Biochemist: The target is a TIGR03792 family protein from Eubacteriales: MELKHINKLEKPIAVEEIRVMVSPDWVDRWVELDDEVWTSRLKVSEGFLGKEIWISRDVPGEINVVIYWADYDIWQSHDKSGWCIELDQQMEQRMEGHLLSMEFKFKKNQNFKCYEMSNL

The starting nanobody, numbered sequentially rather than by an antibody scheme, is: QVQLVESGGGLVQAGGSLRLSCGASGTIDAVYIMGWYRQASGKQRELVASITIGGTTIYADSVKGRFTISRDNAKNTVYLQMNSLKPEDTAVYYCKALIRQGRIRRFYWGQGTQVTVSS

Backbone model:
């Protein structure tokens, strides 16, 4: 089968989705702190491909974070090493009680055949 | 289905010591972070100390050198040893934990325990 526009991804990726709840008036502060604490460390981490932050217009205080990893096992090795929990601790301190919850949703890309296209 | 229970609060003279405990029970896959907040009358709740499952600690500047946080991972229990207590340490102390239940990591709060330091 020949595809004219979309491309098959030859290497599986993993997508980490996190629904974060913060006090509504702390959303902008959370974004600043997340950049300083998390993004600065993630961008030099093995297997990190990219990150998006989606701020809900419908639910005050809801933030959805999407992180792209080259491989599920590489991502899990970071989690098992403990540094991610230490960054969670720093965020808790800096958010002064306004970080309420995080719900992790992820997809193992080994269970999917994937295609992509980008106008970038 | 998660409960945090504090104990060890009370009345103590300035310069004295107290030890707070907080146990987590219920449906728990892991307790990633445990810690203590305090709220004095008319003030905002502030972080006192926290400790990760791996043992990394954070302290508020106002308690450094006087308070020690520790945890027993087997019992899902956190302790706060409070030495050289001052009247300004008077507050309600709340246990807080980041607990994993499946895919969710959520912060849970205890009900609080009063600590009163008399001069």

Structural biologist: All structures and binding outcomes here are computed, not measured.

Biochemist: Would p.Tyr32Asn with p.Ile33Leu, both in the binder's CDR1, be worth keeping?

Structural biologist: Not especially; predicted binding barely changes. Asn32 rests against target Ile85 as the tyrosine does. Leu33 keeps target Gln89 but trades Ile85 and Asp88 for Glu92, suggesting that a similar aliphatic side chain can also fit against this helix. The starting design remains the running best.

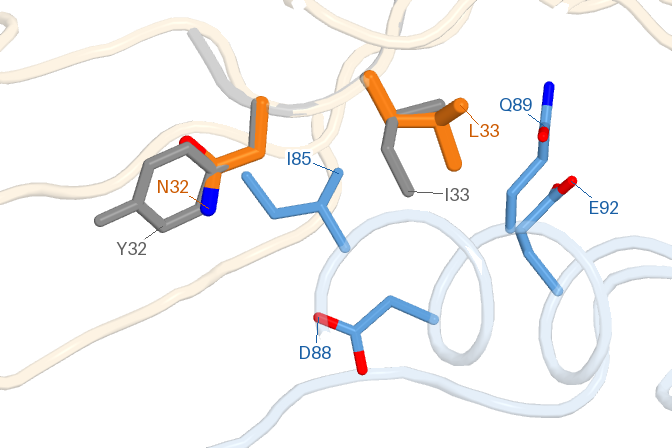
The p.Tyr32Asn and p.Ile33Leu mutations, old side chains gray and new orange, with target Ile85, Asp88, Gln89 and Glu92 in blue. These views use one predicted model apiece and draw its polar contacts as dashes; the text counts only contacts that most of the models share.

Biochemist: Is the CDR3 mutant with p.Arg103Asn and p.Phe107Leu likely to gain or lose affinity?

Structural biologist: It is predicted to gain. Binder Arg103 only grazes the target, whereas Asn103 hydrogen-bonds to target Tyr72 and pairs backbones with target Phe106. Binder Leu107 exchanges target Glu92 for Ser101, keeps Leu99 and Met102, and adds a backbone hydrogen bond to Met102. Backbone pairing may be what helps, though neither mutation can take sole credit. Both enter the running best.

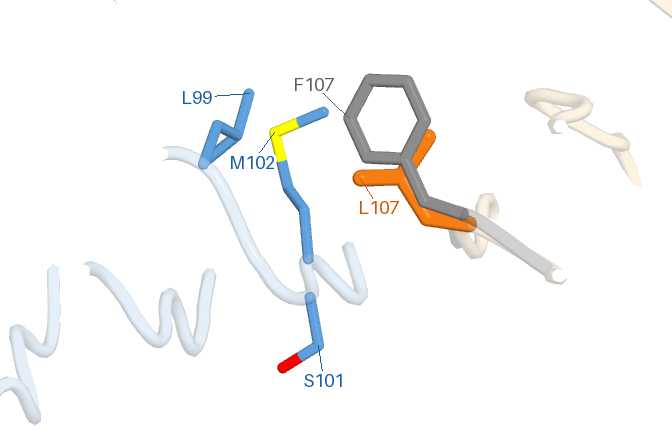
The p.Phe107Leu mutation by target Leu99, Ser101 and Met102, with the old binder laid onto the new pose.

Biochemist: Is p.Ile33Thr a neutral change?

Structural biologist: No, it is predicted to be severely detrimental. Binder Ile33 lies against target Ile85, Asp88 and Gln89, and with threonine the nanobody cannot be placed reliably. A smaller, polar side chain probably covers that patch poorly.

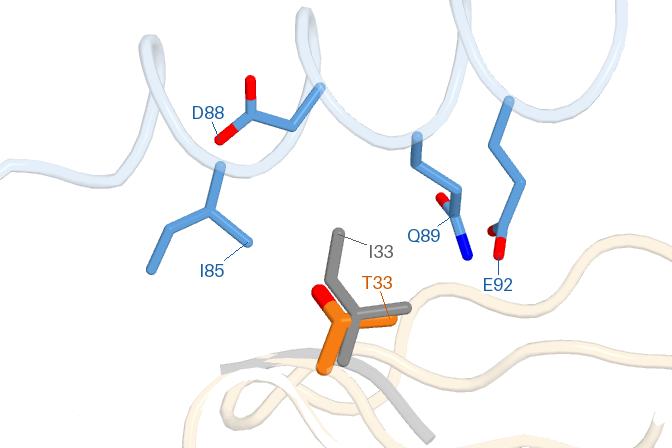
The p.Ile33Thr mutation beside target Ile85, Asp88, Gln89 and Glu92.

Biochemist: Would I regret ordering p.Lys96Arg, in CDR3?

Structural biologist: No, it improves predicted binding and joins the running best. Arginine preserves lysine's salt bridge to target Glu92 and adds a hydrogen bond to the backbone of target Leu99. Its broad guanidinium group plausibly serves both partners at once.

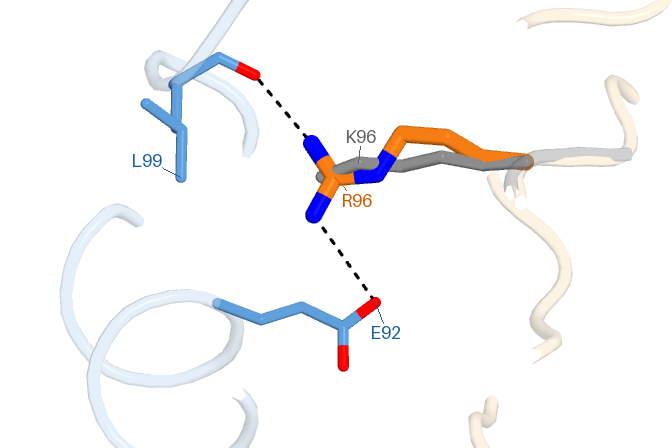
The p.Lys96Arg mutation with target Glu92 and Leu99.

Biochemist: Would p.Leu98Arg with p.Ile104Leu, in the same loop, count as affinity-maturing?

Structural biologist: No, the pair erodes modelled affinity. Binder Leu98 touches target Asp88, and arginine there forms salt bridges to Asp88 and Glu92, while binder position 104 stays peripheral. However, binder Tyr37 loses its hold on Glu92. The extra charge may disturb an acid that already has partners.

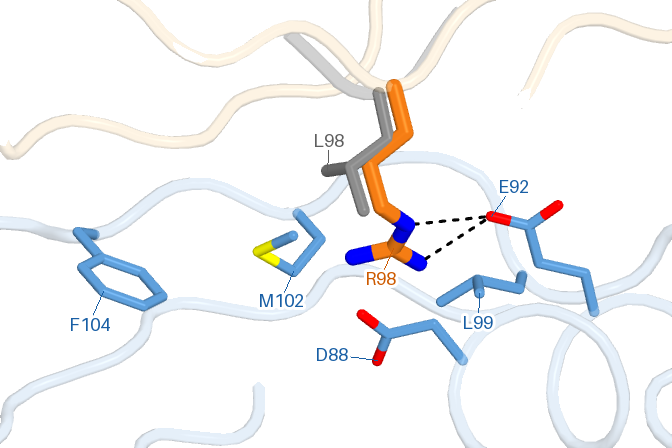
The p.Leu98Arg mutation among target Asp88, Glu92, Leu99, Met102 and Phe104.

Biochemist: How would you classify p.Ile58Met, in CDR2?

Structural biologist: Affinity-reducing in this background, by prediction. Methionine keeps isoleucine's contacts with target Gln89 and Gln93 and also reaches Gln90, while binder Leu107 loses target Leu99. Those contacts don't clearly explain the decline.

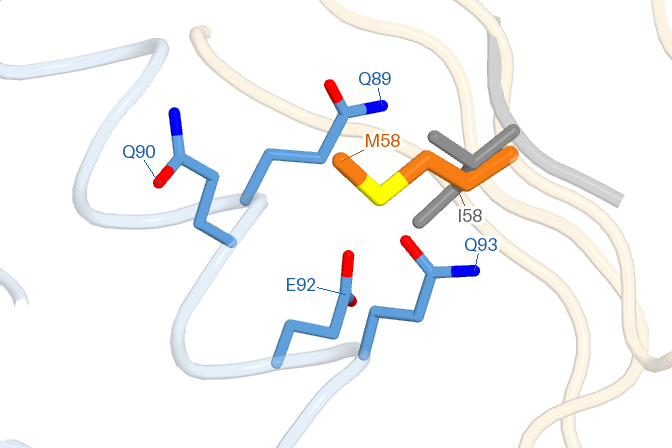
The p.Ile58Met mutation near target Gln89, Gln90, Glu92 and Gln93.

Biochemist: If p.Arg106Pro were adopted in CDR3, would it be worth keeping?

Structural biologist: No, computed binding declines. Binder Arg106 forms a salt bridge with target Glu103, whereas proline merely brushes target Leu100 and Ser101, and the nanobody shifts. Proline removes the charge and constrains the backbone, and either could matter.

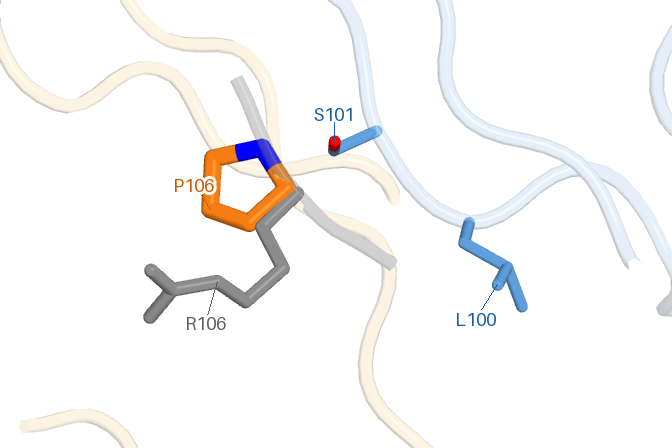
The p.Arg106Pro mutation by target Leu100 and Ser101, with the old binder laid onto the new pose.

Biochemist: Should p.Ile58Val with p.Leu107Arg gain or lose affinity?

Structural biologist: It is expected to lose a great deal. The shorter Val58 keeps target Gln89 but lets go of Gln93. In a shifted pose, binder Arg107 forms a salt bridge to target Glu92 and moves its backbone bond from Met102 to Leu100. Binder Tyr37 again loses its side-chain bond to Glu92, so crowding that acid may hurt, though valine could share the blame.

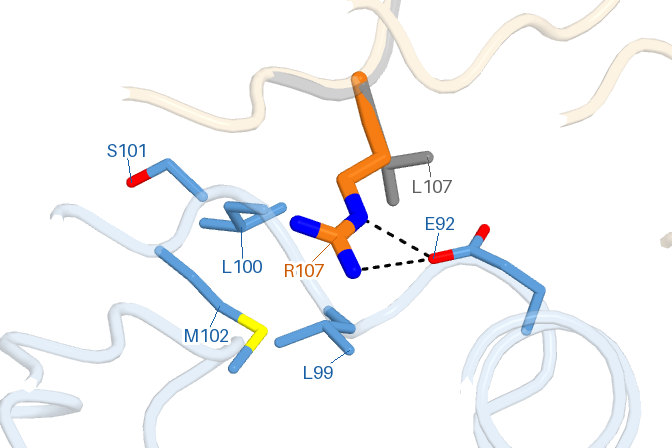
The p.Leu107Arg mutation by target Glu92, Leu99, Leu100 and Met102, with the old binder laid onto the new pose.

Biochemist: Is p.Arg106Lys with p.Leu107Trp neutral?

Structural biologist: No, it is detrimental in the predictions. Lys106 keeps the charge but not the salt bridge to target Glu103. Trp107 touches target Glu92 and Met102 but lacks leucine's backbone bond, and binder Trp109 loses its bond to target Leu100. CDR3 seems to sit less well along the target's strand.

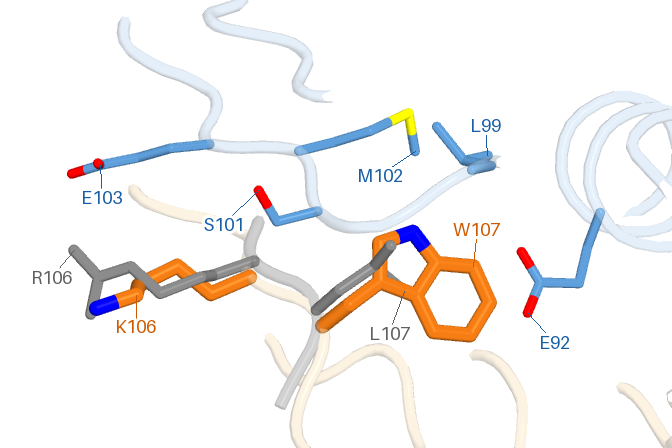
The p.Arg106Lys and p.Leu107Trp mutations with target Glu92, Leu99, Ser101, Met102 and Glu103.

Biochemist: Is p.Ser50His with p.Thr57Asn, in CDR2, an order I'd regret?

Structural biologist: Probably; predicted binding gets much worse, and no dependable pose emerges. Binder Ser50 hydrogen-bonds to target Gln89 and Glu92, while binder Thr57 hardly meets the target. I suspect histidine is too bulky for serine's place, but the two mutations aren't separated.

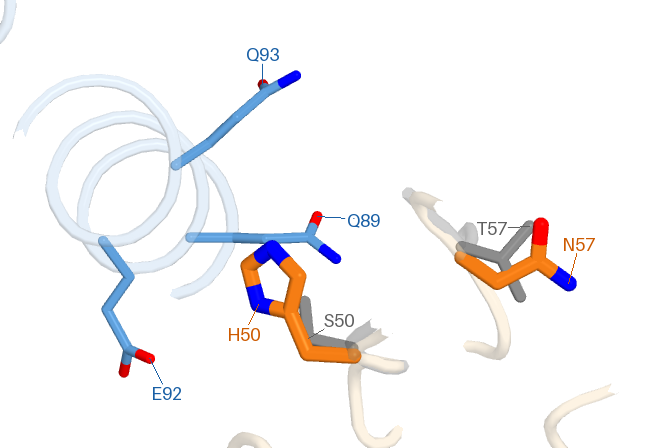
The p.Ser50His and p.Thr57Asn mutations near target Gln89, Glu92 and Gln93.

Biochemist: Would p.Leu98Pro with p.Arg106Trp mature affinity?

Structural biologist: No, modelled affinity falls sharply. Pro98 loses leucine's contact with target Asp88 and finds no stable replacement. Trp106 leans on target Ser101 instead of pairing with Glu103, and the pose moves. Proline may also distort the base of CDR3.

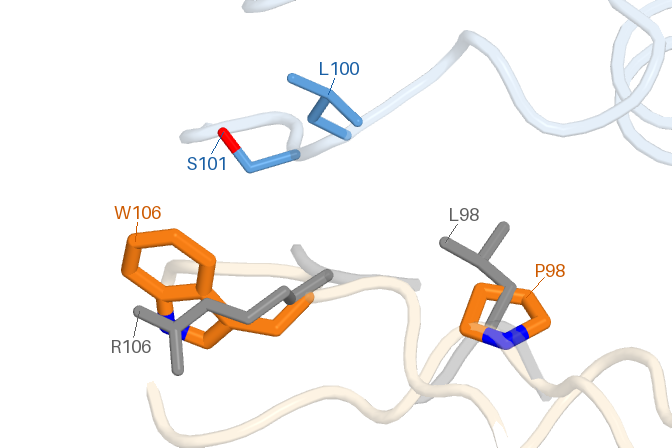
The p.Leu98Pro and p.Arg106Trp mutations by target Leu100 and Ser101, with the old binder laid onto the new pose.

Biochemist: Is p.Ile58Met with p.Leu107Phe enhancing, reducing or neutral?

Structural biologist: Predicted to be affinity-enhancing, so both join the running best. Met58 adds target Gln90. The restored Phe107 sits against target Glu92, Leu99 and Leu100, and its backbone bonds to Leu100 instead of Met102. As the pose shifts, binder Asn103 pairs with target Phe104, and binder Arg96 meets target Gly97. Since methionine alone is unfavorable, phenylalanine evidently helps in its presence, perhaps by settling this new alignment.

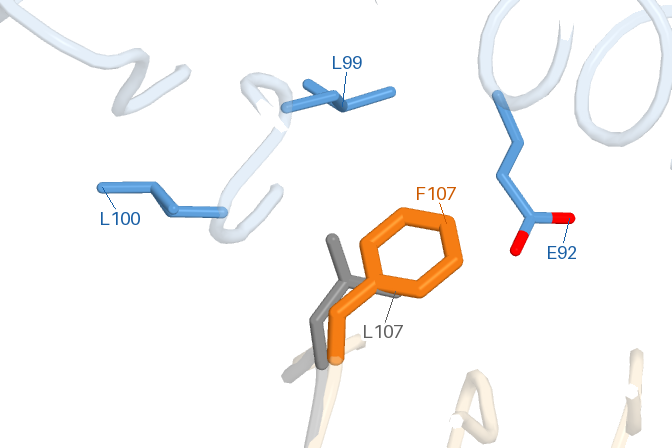
The p.Leu107Phe mutation by target Glu92, Leu99 and Leu100, with the old binder laid onto the new pose.

Biochemist: Would p.Tyr32Phe be worth adopting?

Structural biologist: Not especially; computed binding hardly moves, and tyrosine stays. Either ring rests on target Ile85, so the hydroxyl appears dispensable.

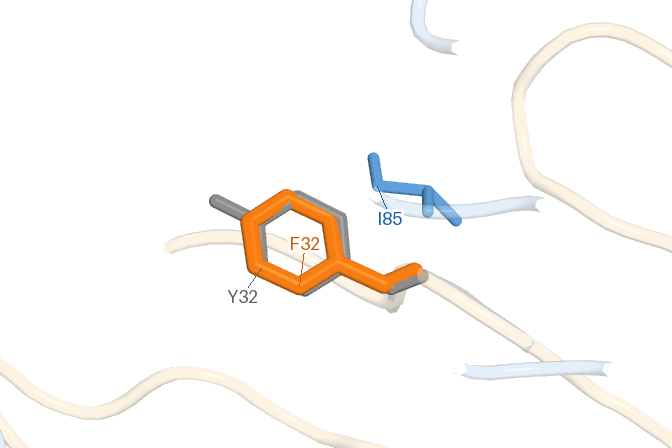
The p.Tyr32Phe mutation beside target Ile85.

Biochemist: Is p.Ile33Tyr likely to gain or lose affinity?

Structural biologist: A large loss is predicted. Tyrosine touches target Gln89 and Glu92 rather than Asp88 and Gln89, and binder Ser50 loses its backbone hydrogen bond to Gln89. The ring may be too large to fit without disturbing its neighbors.

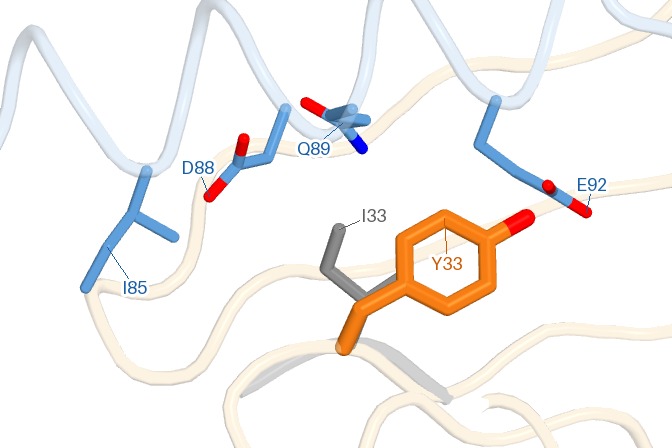
The p.Ile33Tyr mutation with target Ile85, Asp88, Gln89 and Glu92.

Biochemist: Is p.Thr52Leu, in CDR2, neutral together with p.Phe107Met?

Structural biologist: No, the mutant is predicted to be far worse. Binder Thr52 lies against target Ile85 and Gln89, and binder Phe107 against target Glu92, Leu99 and Leu100. Replacing both leaves no trustworthy model of the complex, so I can't distinguish crowding by leucine from loss of the ring.

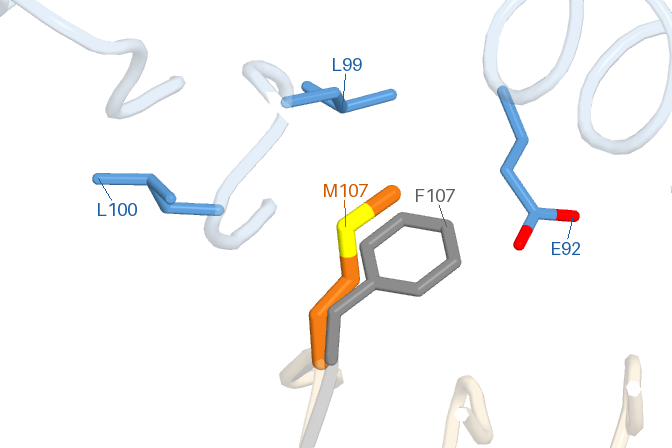
The p.Phe107Met mutation by target Glu92, Leu99 and Leu100, with the mutant laid onto the earlier pose.

Biochemist: Would I regret ordering p.Ile33Lys?

Structural biologist: Probably; expected binding is much worse. Isoleucine's packing against target Asp88 and Gln89 gives way to an uncertain pose. Despite the nearby acids, this spot seems to need compact hydrophobic bulk more than positive charge.

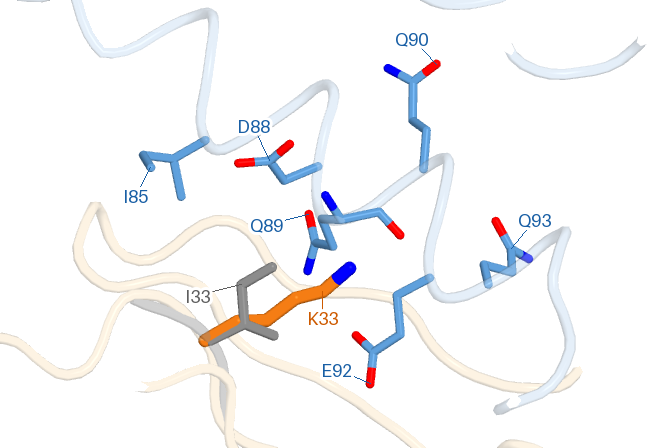
The p.Ile33Lys mutation by target Ile85, Asp88, Gln89 and Glu92, with the mutant laid onto the earlier pose.

Biochemist: Would p.Ser50Ala with p.Phe107Gly be affinity-maturing?

Structural biologist: No, predicted affinity erodes badly. Both positions keep their backbone hydrogen bonds, but alanine loses serine's side-chain bond to target Gln89, and glycine loses the ring's packing on target Glu92, Leu99 and Leu100. Backbone bonds alone appear insufficient.

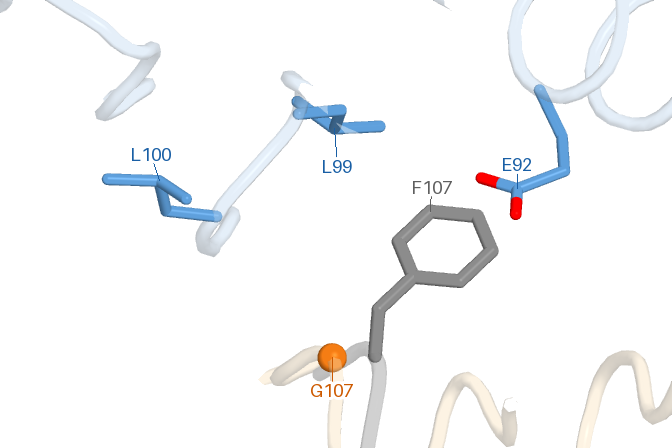
The p.Phe107Gly mutation near target Glu92, Leu99 and Leu100.

Biochemist: Which design comes out best overall?

Structural biologist: The one carrying p.Ile58Met, p.Lys96Arg and p.Arg103Asn, with Phe107 restored. It is predicted to bind far better than the start, with a confidently modelled interface: QVQLVESGGGLVQAGGSLRLSCGASGTIDAVYIMGWYRQASGKQRELVASITIGGTTMYADSVKGRFTISRDNAKNTVYLQMNSLKPEDTAVYYCRALIRQGNIRRFYWGQGTQVTVSS

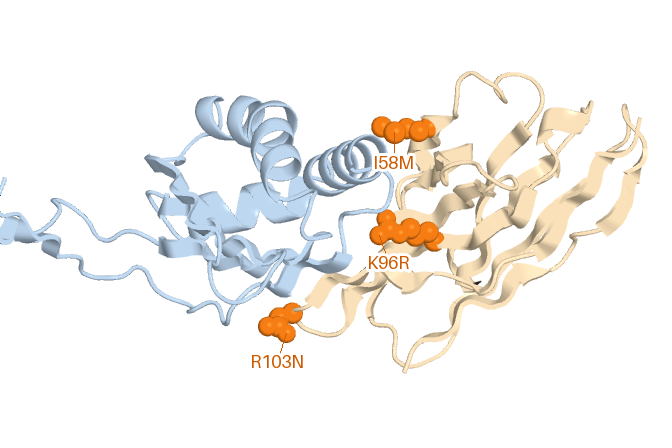
The final complex, target pale blue and binder pale orange, with side chains that differ from the start as orange spheres.

Biochemist: So what does this target want from a binder?

Structural biologist: The predictions favor gripping both its helix and its strand. Around target Ile85 and Gln89 on the helix, they favor a medium aliphatic residue at binder position 33 and retaining the small, polar Ser50 and Thr52, with binder Thr56 bonding to target Glu86. Binder position 32 is tolerant. Arginine suits binder position 96, where it reaches target Glu92 and the backbone of Gly97 and Leu99.

Along the strand, they favor backbone pairing from binder Asn103, Arg105 and Phe107 to target Phe104, Met102 and Leu100, with Arg105 also bridging to target Asp88. Binder positions 58 and 107 are best chosen together: methionine does well with phenylalanine, but not with leucine.

They disfavor threonine, lysine or tyrosine at binder position 33, and proline at 106. On the less certain evidence of paired mutations, they also disfavor extra arginines beside target Glu92, replacing binder Ser50 or Leu98, and stripping away the side chain at binder position 107.